The surface this binder covered was mostly one long helix, with a strip of valine, tryptophan, isoleucine and leucine side chains bordered by glutamates and arginines. It belonged to a PWI domain-containing protein from Ditrysia, and the sequence used may be just one domain of it.

Target sequence: MEKKIRPWINKKIIEYIGEPEPTLVDFICNKVEAGSAPQGILDDVQMVLDEEAEVFVVKMWRLLIYELEAKRAGLHK

The starting design was a 69-residue minibinder that laid two helices against this surface: MSAFDKFRVRIIQQLLNLTDPLIPKRARKVARMKKAGDSSKAIKKNQALLNELKSDYAKFSAIKAEIES

This is the structural model for those sequences.
């Protein structure tokens, strides 16, 4: 699950900032892996992503839920 | 509920809590853009984002309720 999220985060950061920012990607990935609440991540990245931060965190959490649903469906077999 | 189901509910609740205040915030932004005479493209982009937030909230609320039943 975390392995799929990291490439997505990296792609989005490049889209928002225009260049790779691996320190920011690592920061966000570590927060997600630690189980941080999404509001805390939003507050942290808002200074960098400004109004895009809201959409970013919502889409990230939606991706997390979809990965959990895929895992549930696979476990059902 | 299983531990996996409890984890699913927690993650969904976090999304719901995040999006709940964003829906009225984005709605107010769209209203301001329309009054200000912003471009049709910019208004449509923000309206689409608002519609997506509303759709997610309804869908994931239903999924959460199903798990908890």

All structures and binding effects here were computed, and none was tested by experiment. Each mutant was made from, and compared with, the best design up to that point, which I call the template.

## Mutant 1: I63L

Ile63, on the binder's second helix, only grazed target Glu69. With leucine there, the mutant scored above the starting design and became the template. Leu63 packed against Glu69, probably because moving the side-chain branch one carbon outward let it reach the glutamate's nonpolar stem. Leucine also suits helices better than isoleucine does.

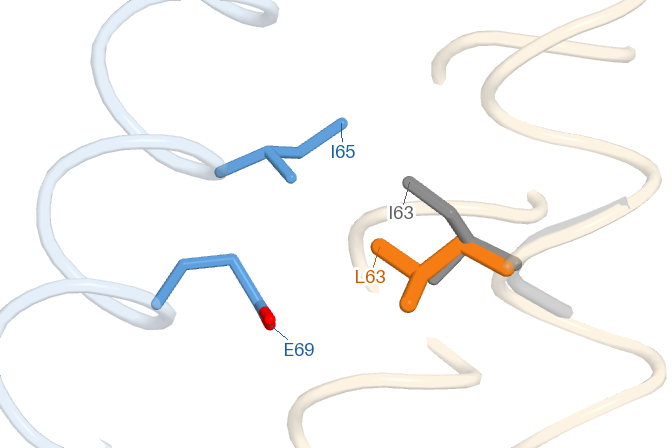
I63L near target Ile65 and Glu69, with the old side chain in gray, the new one in orange and target residues in blue. Dashes in these pictures mark polar contacts in a single prediction; the text goes by what most predictions agree on, which may be fewer bonds.

## Mutant 2: R26M

On the binder's first helix, Arg26 formed a salt bridge with target Glu54. Swapping it for methionine left predicted affinity about the same, so the template stayed. Met26 found no lasting partner, and some packing shifted elsewhere. The bridge may have been dispensable because binder Lys25 also paired with Glu54.

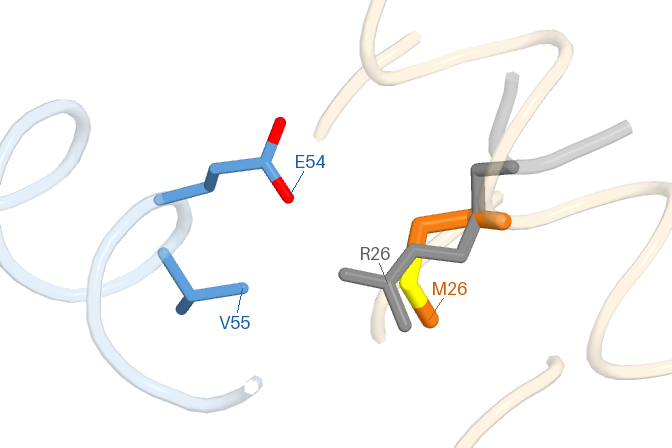
R26M beside target Glu54 and Val55.

## Mutant 3: L22H

Binder Leu22 rested against target Glu54 from the first helix. Histidine in its place was predicted to destabilize the complex and was dropped. His22 still touched Glu54, but binder Lys25 and Lys29 lost their salt bridges to target Glu54 and Glu51, respectively. The polar ring may have disturbed the fit along this acidic edge.

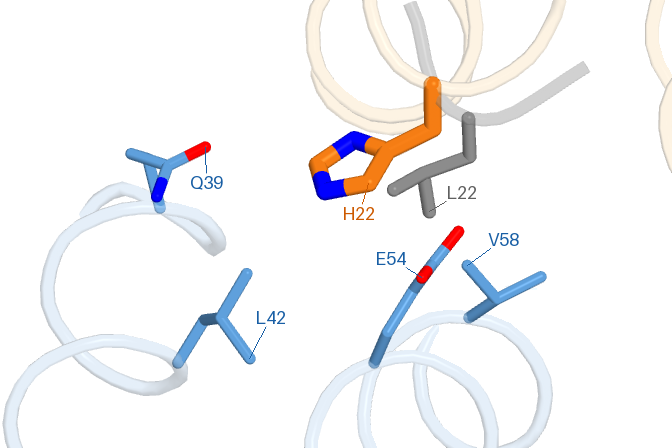
L22H with target Gln39, Leu42, Glu54 and Val58.

## Mutant 4: K25N + K45F

Binder Lys25 lay against target Glu54 and paired with its charge, while Lys45, on the binder's second helix, just brushed target Glu52. The double mutant scored level with the template, and neither swap was kept. Neither new residue held a contact, though binder Leu18 picked up target Gln39. Binder Arg26 presumably covered for the missing bridge, but the two swaps could also have offset each other.

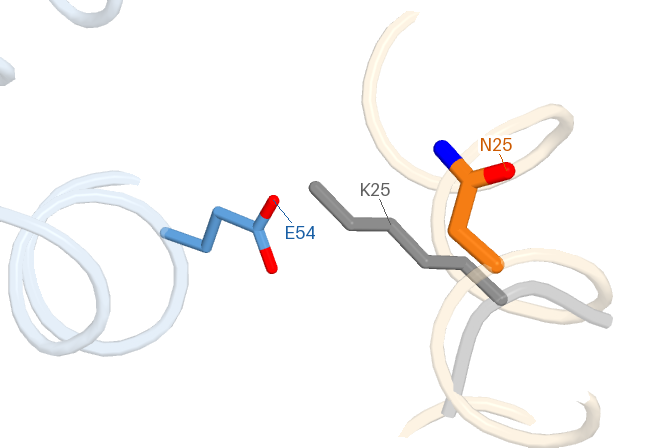
K25N next to target Glu54.

## Mutant 5: L49F

Leu49, on the binder's second helix, sat against target Val55. Predicted affinity was higher with phenylalanine, and this mutant became the template. Phe49 reached both Val55 and Val58, so the larger ring likely buried more of the target's hydrophobic strip. Elsewhere, binder Phe4 gained contact with target Leu75, and binder Lys45 formed a salt bridge with target Glu52.

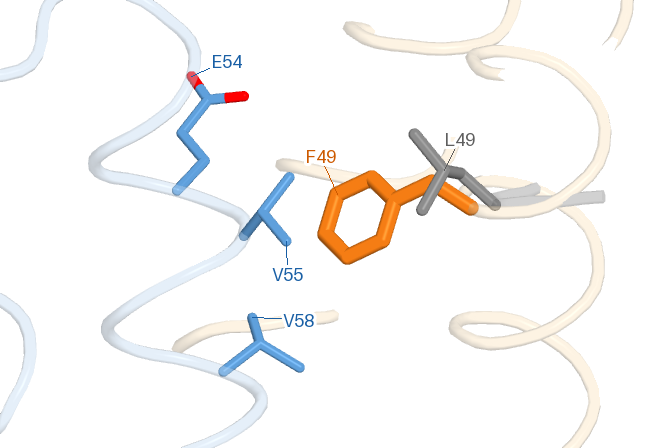
L49F alongside target Glu54, Val55 and Val58.

## Mutant 6: N17E

Asn17, on the binder's first helix, had no consistent contact with the target. Glutamate made no appreciable difference to predicted affinity and was not adopted. It found no partner either, which suggested that the added charge simply faced solvent.

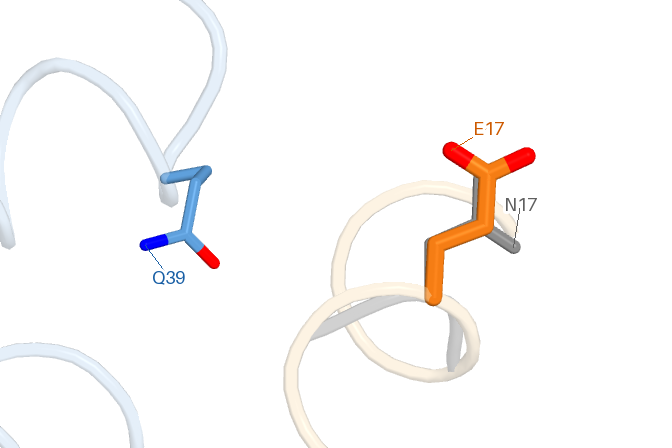
N17E near target Gln39.

## Mutant 7: F7H + L53M

Binder Phe7 touched target Leu68 from the first helix, and binder Leu53 touched target Val58 from the second. Together, the swaps were predicted to stabilize the complex, and both entered the template. His7 and Met53 kept the same partners, so the contacts did not explain the gain. Flexible methionine might have fitted better, or histidine might have suited a partly exposed site, but neither was tested alone.

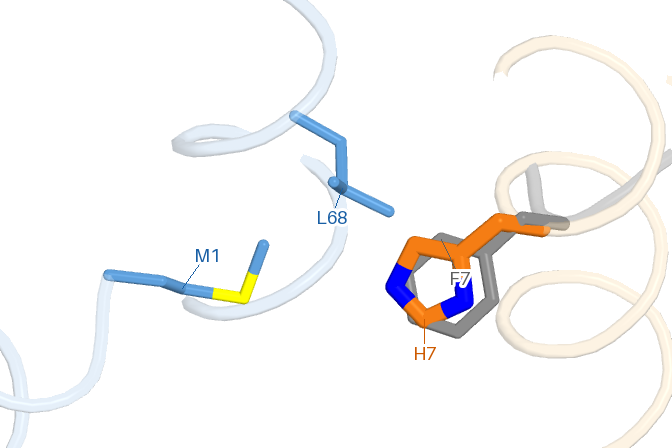
F7H with target Met1 and Leu68.

## Mutant 8: D56L

Asp56, on the binder's second helix, made a salt bridge with target Arg62. The leucine mutant scored about even with the template, which was retained. Leu56 packed against Arg62, binder Phe60 lost touch with that arginine, and binder Phe49 reached target Glu54. The new nonpolar contacts may have roughly repaid what was lost.

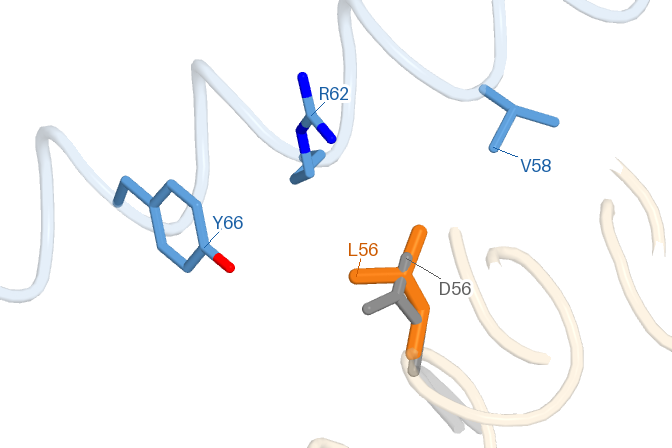
D56L among target Val58, Arg62 and Tyr66.

## Mutant 9: K59F

Binder Lys59, also on the second helix, donated a hydrogen bond to target Tyr66. Predicted affinity held steady with phenylalanine, and the lysine stayed. The new ring never settled against the tyrosine or any other target residue. The lost bond was apparently worth little, as is common where water competes for the same groups.

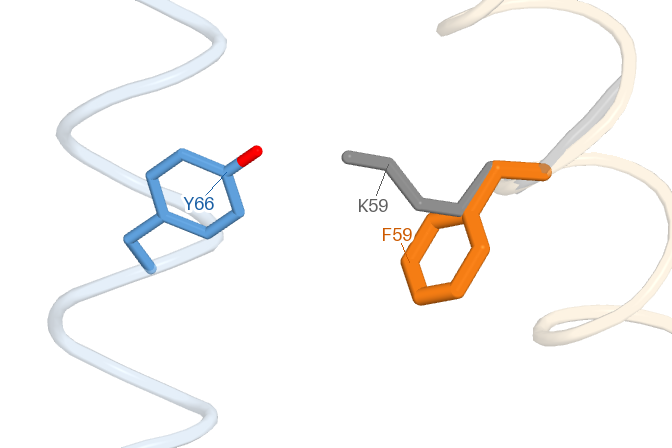
K59F beside target Tyr66.

## Mutant 10: Q14E

Gln14, on the binder's first helix, nestled against target Pro38 and Trp61 and hydrogen-bonded to the latter. Glutamate was predicted neither to stabilize nor to destabilize the complex, and was left out. Glu14 preserved all these contacts, plausibly because it has nearly the same shape and also offers an oxygen to the tryptophan's ring NH.

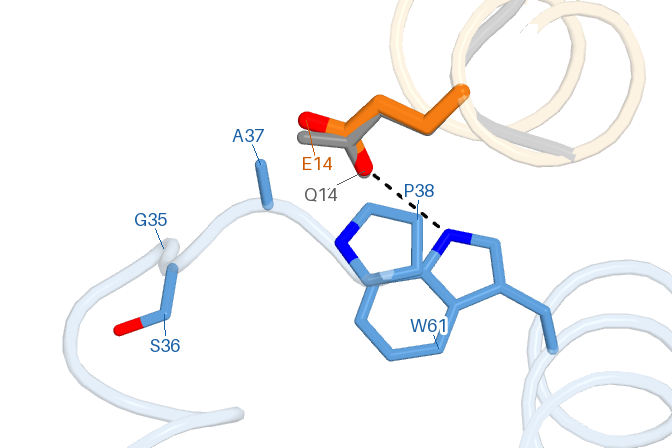
Q14E with target Gly35, Ser36, Ala37, Pro38 and Trp61.

## Mutant 11: E52Q

The binder's own Glu52, on its second helix, formed salt bridges with target Lys59 and Arg62. The glutamine mutant scored on a par with the template and was set aside. Gln52 lost both bridges but leaned on Arg62. Binder Phe60 came off that arginine, and binder Lys59 brought its positive charge near it. These exposed charge pairs seemed to offer little net benefit.

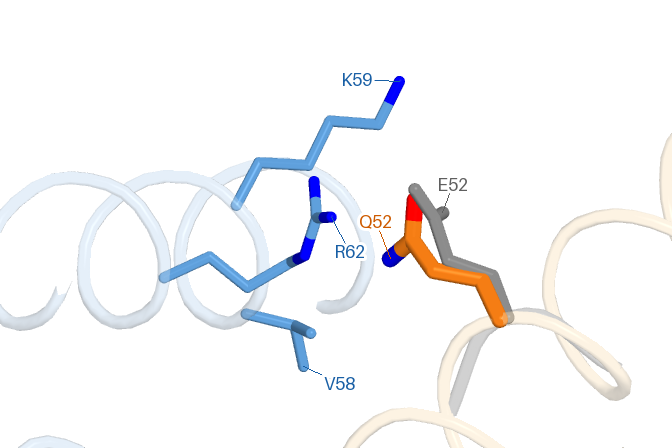
E52Q near target Val58, Lys59 and Arg62.

## Mutant 12: T19W

Binder Thr19 met target Val58 from the first helix. With tryptophan there, predicted affinity was essentially unchanged, so threonine remained. Trp19 still touched Val58, and binder Ile11 and Leu15 gained contacts with target Ile65 and Arg62, respectively. However, binder Met53 lost Val58, so the big ring may merely have traded one contact for another.

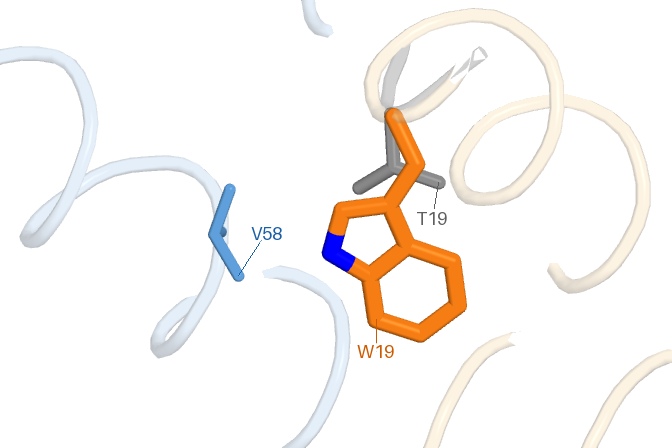
T19W next to target Val58.

## Mutant 13: L22N + F60V

Binder Leu22 lay on target Glu54, while Phe60, on the binder's second helix, spanned target Arg62, Ile65 and Tyr66. This mutant scored below the template and was discarded. Val60 only skimmed Ile65, and binder Lys59 lost its hydrogen bond to Tyr66. Asn22 still touched Glu54, now joined by binder Phe49, but binder Lys25 lost its bridge there. Removing the aromatic ring was a plausible cause, yet a polar residue at position 22 had already hurt alone, so the blame could not be assigned to one swap.

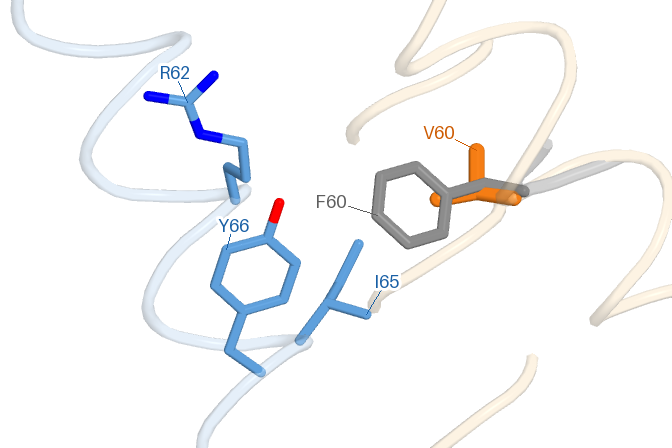
F60V with target Arg62, Ile65 and Tyr66.

## Mutant 14: L18F

Leu18, on the binder's first helix, fitted among target Pro38, Val57 and Val58. Phenylalanine scored much the same and was not carried forward. It kept those partners and added target Gln39 and Leu42. Leucine perhaps already buried the useful part of this patch, leaving little to gain from a wider reach.

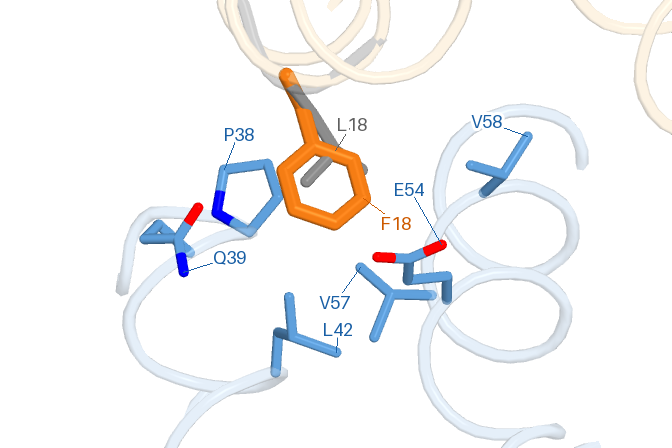
L18F among target Pro38, Gln39, Leu42, Val57 and Val58.

## Mutant 15: T19F

Binder Thr19, still in contact with target Val58, was swapped for phenylalanine. The predicted stability of the complex hardly moved, and the template stood. Phe19 touched only Val58, while binder Leu18 exchanged target Val57 for Gln39. As with tryptophan, extra bulk here seemed to rearrange the neighbors without a net gain.

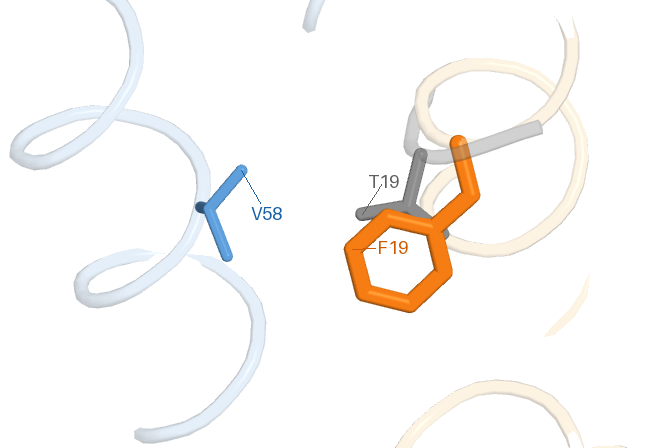
T19F beside target Val58.

## Mutant 16: H7Y + K25W

Binder His7 rested on target Leu68, and binder Lys25 paired with target Glu54. Predicted affinity was lower for the double mutant, so both swaps were rejected. Tyr7 kept the Leu68 contact, whereas Trp25 lost the bridge and scarcely reached Glu54. Binder Lys59 also came close to the like-charged target Arg62. Since mutant 4 had tolerated losing the same bridge, the cause may have been tryptophan's bulk, the tyrosine, or both.

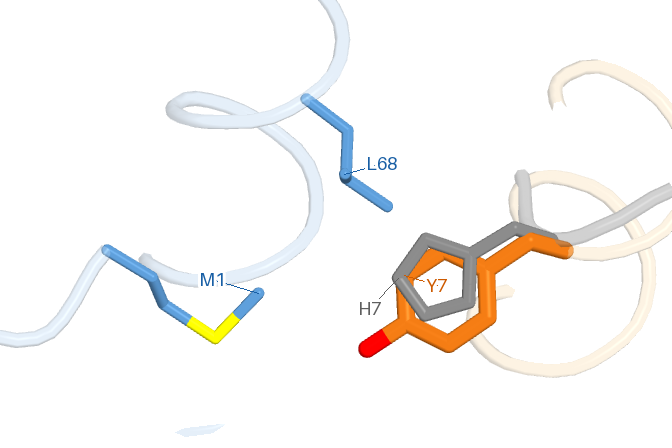
H7Y near target Met1 and Leu68.

## Mutant 17: R8D

Arg8, on the binder's first helix, formed a salt bridge with target Glu69 and packed against target Leu68 and Arg72, despite sharing the latter's charge. Aspartate was predicted to destabilize the complex, and arginine stayed. Asp8 kept Leu68 and paired with Arg72, but gave up Glu69. Binder Phe4 shifted toward Glu69 and lost target Lys71, Arg72 and Leu75, while binder Ile11 gained packing and a backbone hydrogen bond with target Trp61. Relieving the repulsion probably did not make up for the lost bridge and packing.

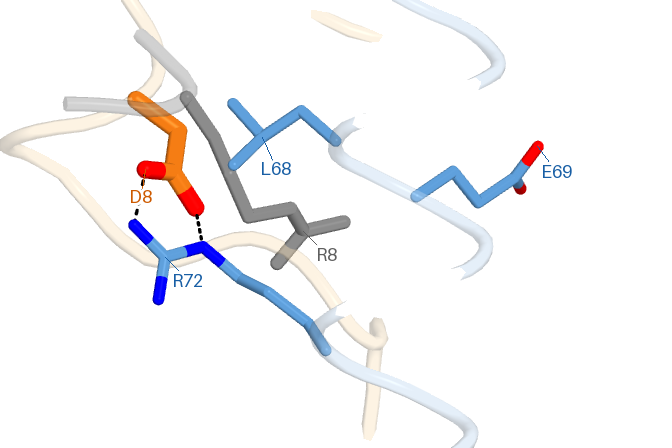
R8D with target Leu68, Glu69 and Arg72.

## Mutant 18: K59I

Isoleucine replaced binder Lys59, the hydrogen-bond partner of target Tyr66. The mutant scored neither above nor below the template and was passed over. Ile59 made no persistent contact, much like phenylalanine before it, which again suggested that this bond contributed little.

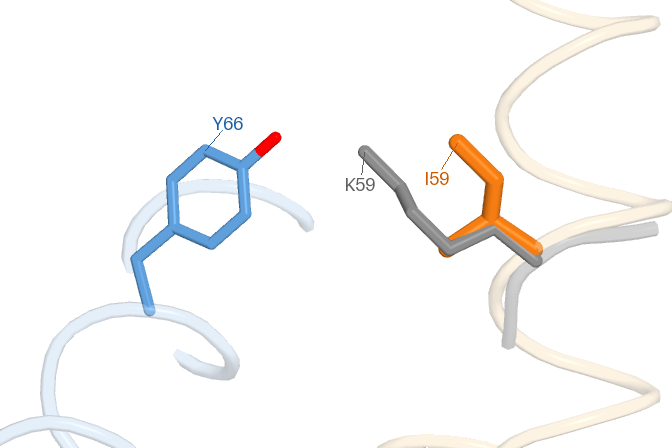
K59I next to target Tyr66.

## Mutant 19: K25R

Binder Lys25, salt-bridged to target Glu54, was swapped for arginine. Predicted affinity was comparable, and the template kept its lysine. Arg25 made the same bridge, so either positive side chain appeared to serve.

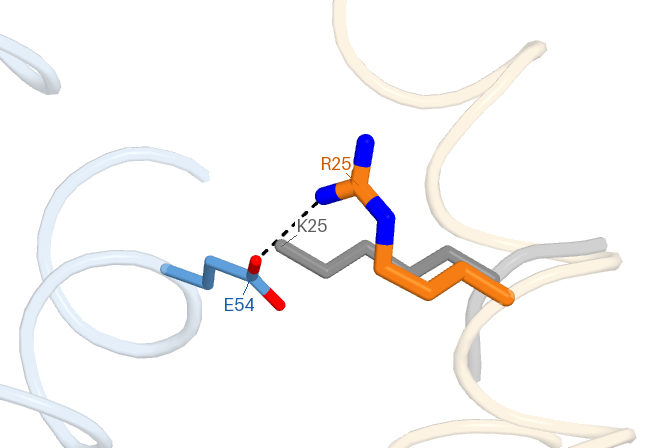
K25R beside target Glu54.

## The overall result

The best design was mutant 7, which carried F7H + L49F + L53M + I63L and scored far above the starting design.

Final sequence: MSAFDKHRVRIIQQLLNLTDPLIPKRARKVARMKKAGDSSKAIKKNQAFLNEMKSDYAKFSALKAEIES

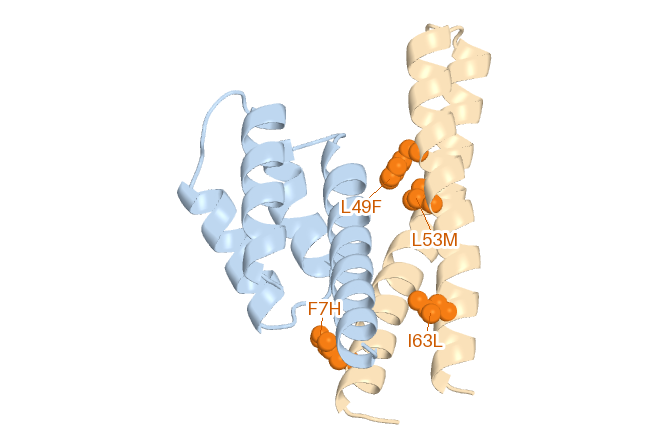
The whole final complex, with the target in pale blue, the binder in pale orange and the side chains that differ from the start as orange spheres.

The predictions favored close nonpolar packing from the binder's second helix. The clearest evidence was for an aromatic ring at position 49, across target Val55 and Val58, and leucine at 63, against target Glu69. Binder His7 and Met53 were favored as a pair. A large ring at position 60, over target Ile65 and Tyr66, also looked worth keeping, although it was never changed alone.

On the binder's first helix, Phe4, Ile11, Ile12 and Leu15 covered the strip around target Trp61, Ile65 and Leu68, but were never varied. The models accepted glutamine or glutamate at binder position 14 to bond with Trp61, and leucine or phenylalanine at 18 against target Pro38. They preferred leucine at 22, beside target Glu54, and arginine at 8, where it reached target Glu69.

The changes to avoid, by these predictions, were aspartate at binder position 8, histidine at 22, and the pairs L22N + F60V and H7Y + K25W. Extra bulk at 18 or 19 brought no predicted benefit, and the polar contacts from binder positions 26, 52, 56 and 59 could each be given up singly at little predicted cost.